# Redesigning a minibinder, one mutant at a time

Our target is the outer membrane protein beta-barrel domain-containing protein from Flavihumibacter.

Target sequence: MKKLLMLAGALCSCVALHAQTNFTRNAVYLEAGGNGLFGALNYEYQFSHKPGFGIRAGLGFYAEYGVHPTIPVAINYLVPLKNELQFLEAGLGLTPTLEFNRQSKDVITVDLVSYIVPSFGFRKHTRNNYMWRINFSPILNADPFLPWIGFSYGKRF

Starting binder sequence: DIKELVKALLKLLQAVMDVQFKFMEKFFLRALDDDDDDDDDDGPSFMERFPRKLPRPSKNPKLRRKIRRFFRRMKRIMRRLFKAAEKAILEDLD

Backbone model:
């Protein structure tokens, strides 16, 4: 019995240690600002078990004379700091947006406009697999050019 | 000095954030003021940094107060996170 418990404990420790050294690749987070424009719910997938390249896609919105949905997508790269739970993040995003245009009192048309949103920022993971990000995400083809900031909070798995 | 550059950059980004939240709050409140005022402001609009209209009394005063409170709280939270990011980056440089 004790030898089986020790073996089970050793196996659990190996799995836990391996999970701690493997980078959790999935994340879901809410974002205020950023490439979702006003707000977004994003899913992110990192391509490797080490911090590096990843992809993000989401559903967001902005509001001006109504609510306009956005579909933020991005590629990112994570550079770990000395503390392995902290990162610098760089990314490049494209944000298709459905803009509702009122042509007359009873006529509304829908246009698709895409925004180009690079990002640079700071990202922190917790040991409980929560995460937050803060980033500078200028919108390059706004009229005019629009400096913009994003803040995210979510859960990794 | 790289540390002073990091501090200055983060201070600049906090100023950008303050302006951005003011514009986001303004645009959220304008969306709630969705009256049948369809003059020159009725077309599709990209985010604007300057208000085009004076505020009007809202049809939903309780919701407007909740939105203002929400943005106040978010700004407070983000300032704490900027300080946390500054600390982490400066400690990494040591």
């Amino acid at each position: 019995m004790k030898k089986l418990l020790m073996l089970a404990g050793a196996l659990c420790s190996c799995v836990a240690l391996h999970a701690q050294t493997n980078f959790t690749r999935n994340a879901v987070y809410l974002e205020a600002g950023g490439n979702g424009l006003f707000g977004a719910l994003n899913y992110e997938y990192q391509f490797s078990h080490k911090p590096g390249f990843g992809i993000r896609a989401g559903l967001g919105f902005y509001a001006e004379y109504g609510v306009h949905p956005t579909i933020p997508v991005a590629i990112n790269y994570l550079v770990p700091l000395k503390n392995e739970l902290q990162f610098l993040e760089a990314g490049l995003g494209l944000t298709p947006t459905l803009e509702f245009n009122r042509q007359s009192k009873d006529v509304i048309t829908v246009d698709l406009v895409s925004y180009i949103v690079p990002s640079f920022g700071f990202r922190k993971h917790t040991r409980n697999n929560y995460m937050w990000r803060i980033n500078f995400s200028p919108i390059l083809n706004a009229d005019p050019f629009l400096p913009w900031i994003g803040f995210s909070y979510g859960k990794r798995f | 000095d790289i540390k002073e550059l990091v501090k200055a950059l983060l201070k600049l980004l906090q100023a950008v954030m303050d302006v951005q939240f003011k514009f986001m709050e303004k645009f959220f409140l304008r969306a709630l003021d969705d009256d049948d005022d369809d003059d020159d402001d009725d077309g599709p609009s990209f985010m604007e940094r300057f208000p085009r209209k004076l505020p009007r009394p809202s049809k939903n005063p309780k919701l407007r107060r909740k939105i203002r409170r929400f943005f106040r709280r978010m700004k407070r939270i983000m300032r704490r996170l900027f300080k946390a990011a500054e600390k982490a980056i400066l400690e990494d440089l040591d």

Every structure and binding outcome here is computed, and none is measured.

## Mutant 1

We begin with three binder substitutions: F to Y at position 46, A to Y at 85, and D to Q at 92. Loop residue F46 touches target Y115 and I139. On the second helix, A85 meets target F122, and D92 meets target L81 and K82.

With these in place, the binder is predicted to bind far worse. No reliable pose emerges, so contacts cannot tell us why. The starting design remains our parent, the best design so far.

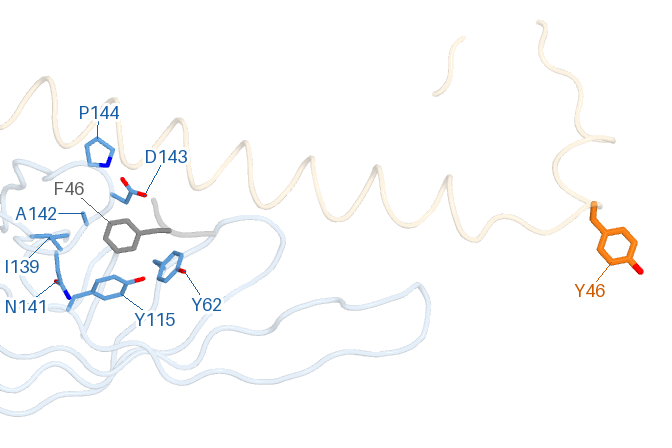
F to Y at binder position 46, laid onto the parent's pose, with the old side chain gray, the new one orange, and target residues including Y115 and I139 blue. Throughout, dashed lines are the polar contacts of just the one model drawn; the discussion ignores those that don't recur across predictions.

## Mutant 2

Next come F to H at position 27 and D to E at 92. F27, on the first helix, rests against target F38 and E64, while D92 hydrogen-bonds to target K82.

When these are applied, modelled binding strengthens, and this becomes the parent. Both new residues keep the old partners, and binder F23 gains contact with target F38 and W148. Histidine may suit a partly aromatic, partly charged site, but we cannot separate the two effects.

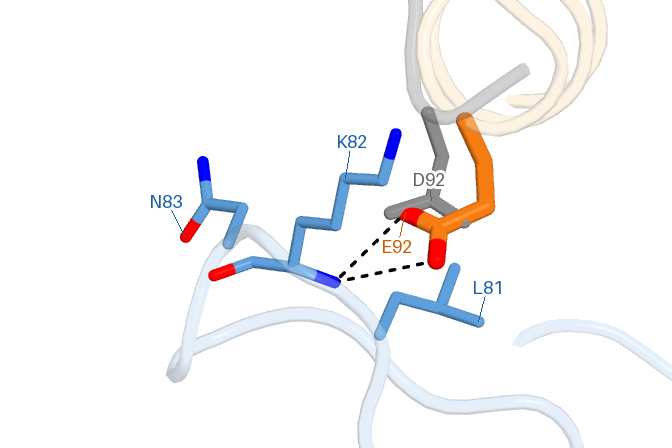
D to E at binder position 92, beside target L81, K82 and N83.

## Mutant 3

Now take M to L at position 47 and A to E at 84. In this parent, loop residue M47 only grazes target E64 and D143, while A84, on the second helix, lies against target W132.

Edited this way, the binder is expected to bind more strongly, and we carry both forward. L47 makes no lasting contact. E84 keeps target W132 and adds a salt bridge to target K124, so pairing opposite charges is a plausible source of the gain.

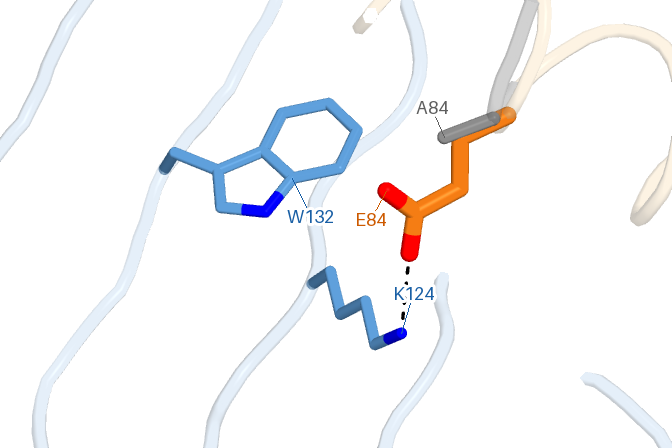
A to E at binder position 84, with target K124 and W132.

## Mutant 4

Here we have Q to E at position 20, F to L at 23, and L to I at 81. On the first helix, Q20 touches target W148 and hydrogen-bonds to the backbone of target I149, while F23 spans target F38 and W148. Binder L81 covers target W132, I134 and F151.

This mutant's affinity is estimated to be far lower than the parent's. The pose shifts, and L23 loses target F38, although I81 and E20 keep their partners and E20 adds a hydrogen bond to target W148. Losing an aromatic ring, or placing a charge among nonpolar residues, may be the cost.

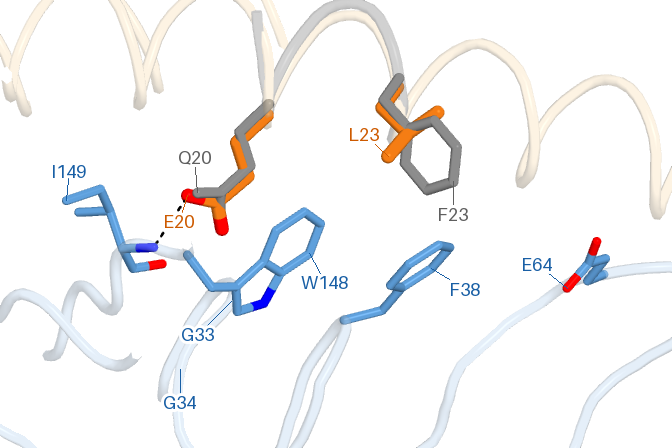
Q to E at binder position 20 and F to L at 23, near target F38, W148 and I149.

## Mutant 5

Consider Q to N at position 20 with L to A at 81. These shorten the side chain bonded to target I149 and the one covering target W132, I134 and F151.

With both in place, predicted binding is about the same, so the parent stays. N20 hydrogen-bonds to the target backbone at P147 and I149, and A81 keeps leucine's partners. Binder F46 gains contacts with target E64 and I139, and binder I77 with target F151, perhaps offsetting the lost bulk.

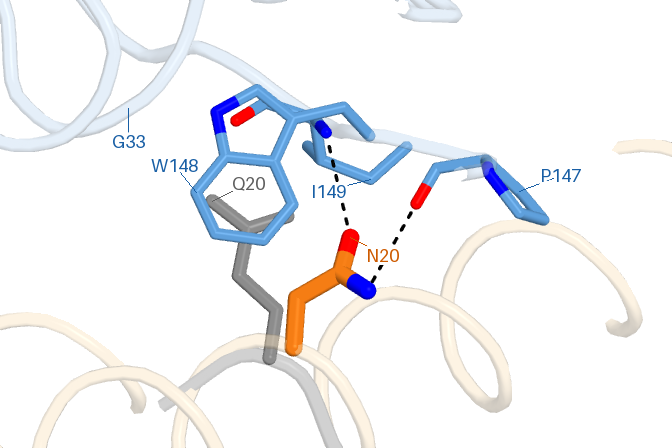
Q to N at binder position 20, beside target P147, W148 and I149.

## Mutant 6

This mutant combines V to A at position 16, M to L at 78, and E to K at 91. V16 sits against target P147 and I149, M78 meets target F151, and E91 just brushes target K82.

When these are applied, modelled binding weakens sharply, and we keep the parent. There is no dependable pose to inspect, though alanine may be too small to fill valine's place.

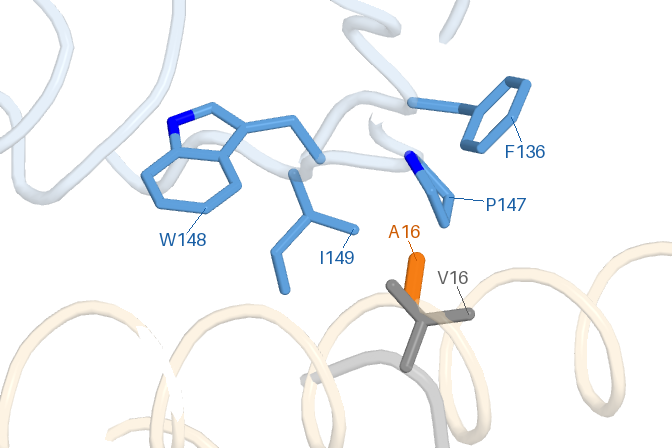
V to A at binder position 16, near target F136, P147 and I149.

## Mutant 7

What about V to S at position 16 with E to W at 84? V16 makes nonpolar contact with target P147 and I149, and E84 pairs with target K124 beside W132.

So edited, the binder is expected to bind much less strongly, and its placement is uncertain. Both mutants that shrink position 16 fare badly, suggesting it needs hydrophobic bulk, although this one also trades a salt bridge for a large ring.

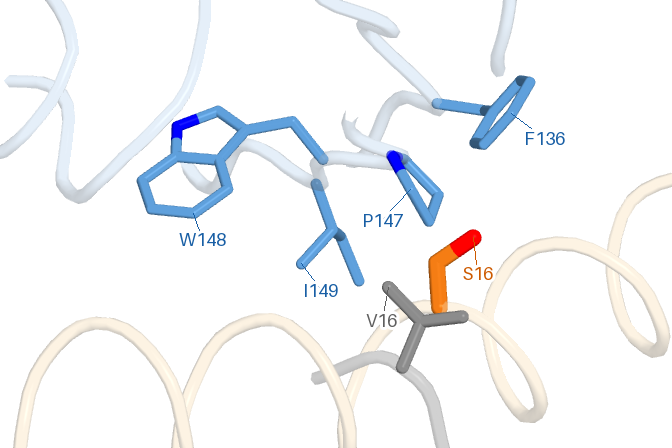
V to S at binder position 16, near target P147 and I149.

## Mutant 8

On the second helix, we try E to Q at position 84 and A to F at 85. E84 holds the salt bridge to target K124, and A85 touches target F122.

The estimated affinity is lower than the parent's. Q84 hydrogen-bonds to target K124 and touches F122, while F85 meets target G121 and F122. The binder shifts, and its F28 loses target F61. Perhaps the rigid ring at 85 fits only by moving the binder.

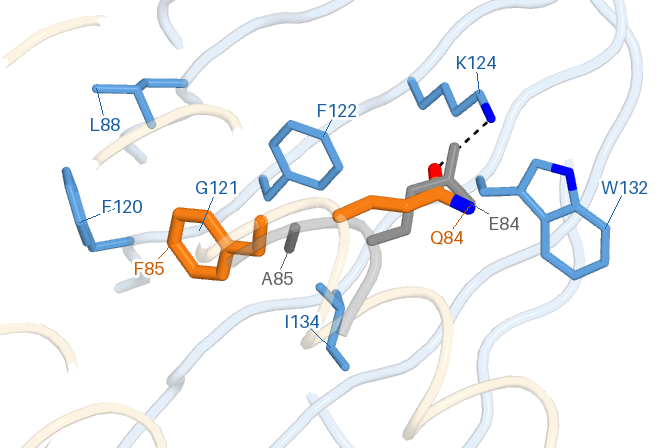
A to F at binder position 85 and E to Q at 84, with target G121, F122 and K124.

## Mutant 9

Now pair F to L at position 23 with E to M at 92. F23 contacts target F38 and W148. E92 touches target L81 and K82, hydrogen-bonding to the latter's backbone.

With this pair in place, the binder is predicted to bind far worse. L23 again loses target F38, and M92 retains only target L81. Binder E91 gains a backbone hydrogen bond to target K82 as binder D94 loses one. The repeated setback with leucine suggests that the ring at 23 matters.

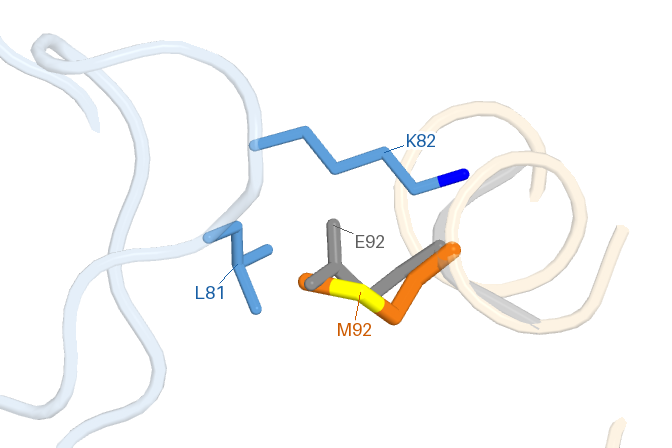
E to M at binder position 92, beside target L81 and K82.

## Mutant 10

Next are Q to N at position 20, M to L at 74, and M to F at 78. Q20 bonds to target I149, and both methionines, on the second helix, lean on target F151.

When all three are applied, computed binding weakens greatly, leaving no trustworthy pose. Replacing two flexible side chains around one target ring might hinder packing, but we have no contacts to check that against.

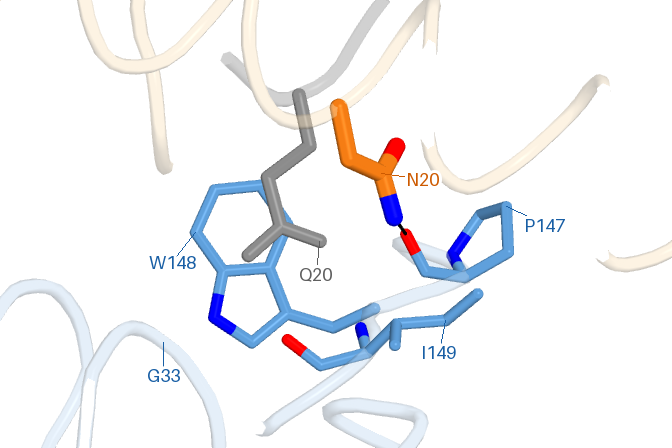
Q to N at binder position 20, near target W148 and I149.

## Mutant 11

Here the substitutions are Q to S at position 20, M to L at 78, and I to L at 89. Q20 contacts target W148 and I149, M78 target F151, and I89 target L88.

With this editing, the binder is expected to bind less strongly. S20 lacks the hydrogen bond to target I149, probably because it is too short. L78 adds target I134, but L89 only skims its neighbours. The pose moves, making some new contacts while separating binder L13 from target I149 and binder F23 from target F38.

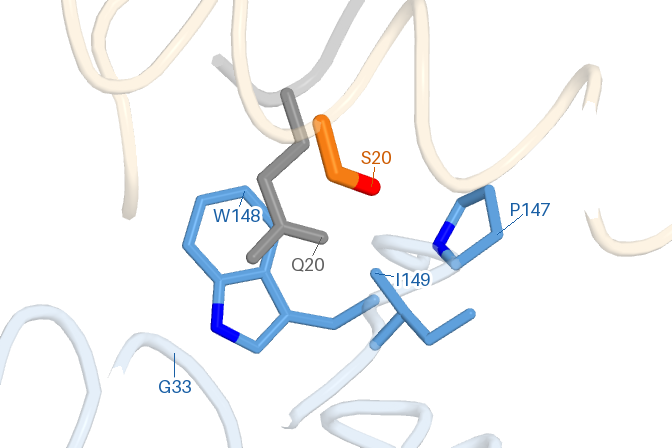
Q to S at binder position 20, near target P147, W148 and I149.

## Mutant 12

On the first helix, take L to M at position 13 and Q to N at 20. L13 nestles against target F136 and I149, and Q20 bonds to that isoleucine's backbone.

This mutant's affinity is estimated to fall below the parent's. M13 keeps the same partners, but in a shifted pose N20 bonds to target P147 and no longer to I149. That loss may outweigh new contacts from binder M17 and M24.

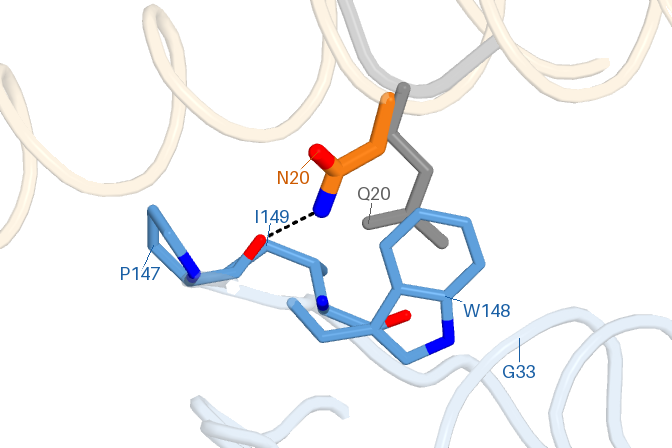
Q to N at binder position 20, with target G33, P147 and I149.

## Mutant 13

Q to N at position 20 now joins M to T at 74 and E to Y at 84. The old residues engage target W148 and I149, target F151, and target K124 and W132, respectively.

With these in place, predicted binding is far worse, and no convincing pose appears. Threonine has less nonpolar reach than methionine, and tyrosine lacks glutamate's charge, but any of the three could be responsible.

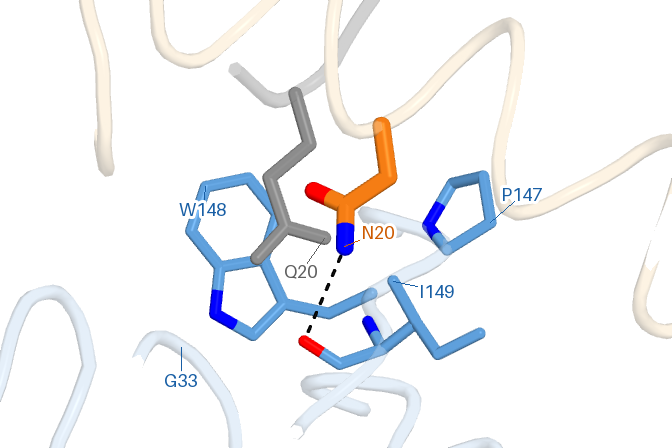
Q to N at binder position 20, beside target W148 and I149.

## Mutant 14

Let's turn to V to I at position 16, M to G at 17, and M to F at 78. V16 rests on target P147 and I149, M17 scarcely reaches target I149, and M78 meets target F151.

When these are applied, modelled binding is essentially unchanged, and the parent stays. I16 keeps valine's contacts, G17 remains marginal, and F78 spreads over target I134, I149 and F151. Positions 16 and 78 seem to tolerate larger hydrophobic residues here, though extra contacts bring no clear gain.

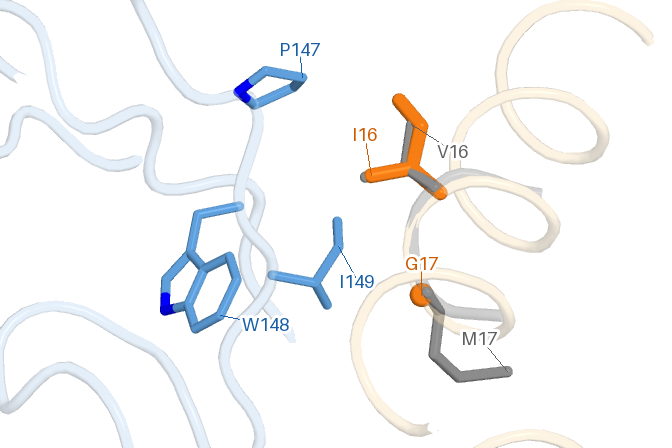
V to I at binder position 16 and M to G at 17, near target P147, W148 and I149.

## Mutant 15

Now consider Q to D at position 20 and L to E at 81. Q20 lies against target W148 and I149, and binder L81 against target W132, I134 and F151.

Changed this way, the binder is expected to bind far less strongly, and it has no settled pose. Both substitutions bring negative charge to largely nonpolar surfaces, where shedding water is probably costly without a positive partner.

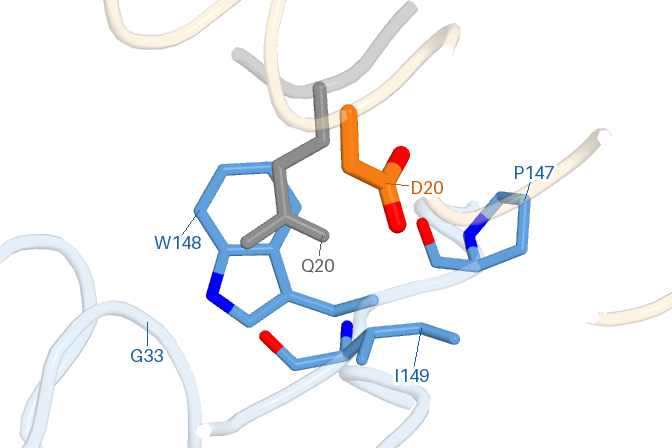
Q to D at binder position 20, near target P147, W148 and I149.

## Mutant 16

This mutant has F to M at position 28, L to A at 81, and A to M at 85. F28 touches target F61, binder L81 covers target W132, I134 and F151, and A85 meets target F122.

Its affinity is estimated to be higher than the parent's, so we carry all three forward. M28 contacts target F38, A81 keeps its partners, and M85 reaches target G121 and F122. Binder I77 gains target F151, and binder M78 gains target I149. A smaller residue at 81 and a flexible one a turn away may seat the helix better, though no substitution is tested alone.

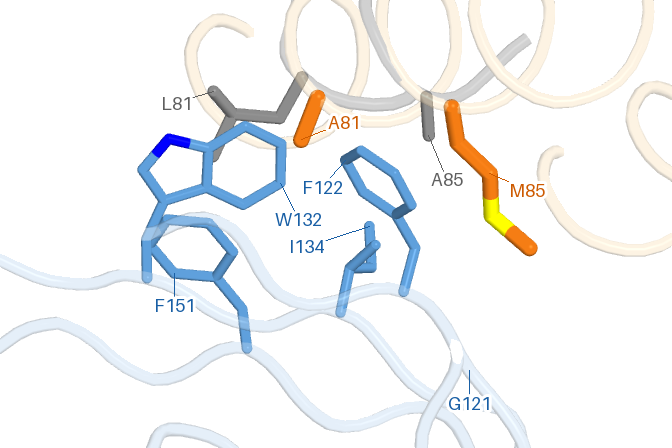
L to A at binder position 81 and A to M at 85, with target F122, W132, I134 and F151.

## Mutant 17

From this parent, we try F to Y at position 23 and E to I at 84. F23 touches target F38, while E84 lies on target W132 and pairs with target K124.

With both in place, the binder is predicted to bind about as well, and the parent stays. Y23 contacts target F38 and W148 and hydrogen-bonds to target E64. I84 keeps target W132 but gives up the salt bridge, and binder M78 and A81 lose some packing. The gains and losses may cancel.

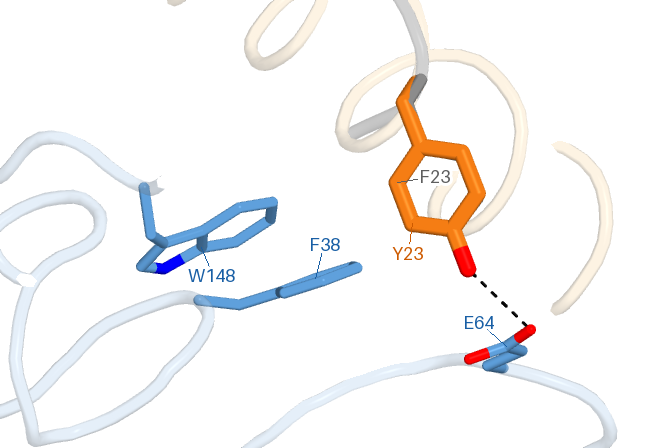
F to Y at binder position 23, with target F38, E64 and W148.

## Mutant 18

Take M to G at position 17, F to N at 21, and M to L at 74. M17 grazes target I149, F21 has no consistent partner on the target, and M74 touches target F151.

When these are applied, modelled binding strengthens, and we keep them. G17 and N21 make little or no contact, while L74 spans target A32 and F151. Binder F82 gains target I149, and binder M85 gains target I134. Closer packing of the second helix may explain this, but L74 also appears in mutant 10, so context seems to matter.

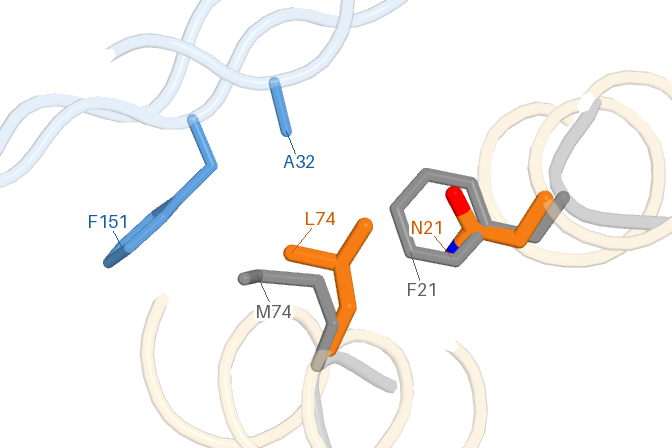
M to L at binder position 74 and F to N at 21, with target A32 and F151.

## What this target wants

Our best design is mutant 18, which also inherits the substitutions of mutants 2, 3 and 16. It is predicted to bind far better than the start, with a confidently modelled interface.

Final sequence: DIKELVKALLKLLQAVGDVQNKFMEKHMLRALDDDDDDDDDDGPSFLERFPRKLPRPSKNPKLRRKIRRFFRRLKRIMRRAFKEMEKAILEELD

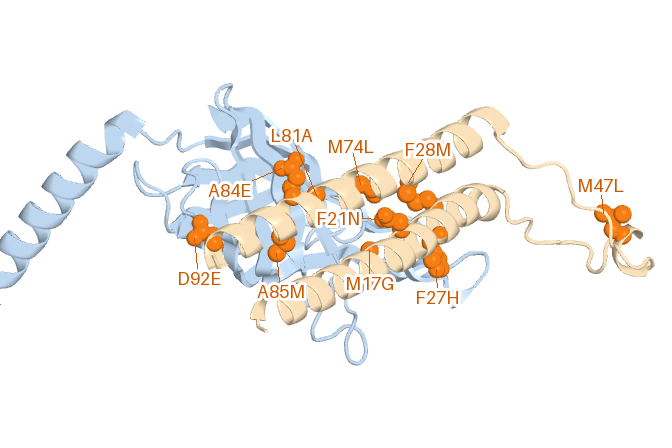
The final complex, with the target pale blue, the binder pale orange, and side chains that differ from the start as orange spheres.

The predictions favor two helices covering a mostly hydrophobic surface. On the first, they favor nonpolar residues at 13 and 16 against target F136, P147 and I149, and glutamine at 20 bonding to the target backbone. An aromatic ring at 23, with M24, H27 and M28, surrounds target F38.

On the second helix, they favor hydrophobic side chains at 74, 77, 78 and 82 around target I134 and F151, and a small residue at 81 together with methionine at 85 against target F122. Binder I89 meets target L88. Glutamates at 84 and 92 engage target K124 and the backbone of target K82, although the salt bridge appears replaceable.

They disfavor shrinking position 16, acids at 20 or 81, leucine at 23, and aromatic rings at 84 or 85, and no mutant replacing Q20 improves on its parent. Because these substitutions always come in groups, each preference remains an inference.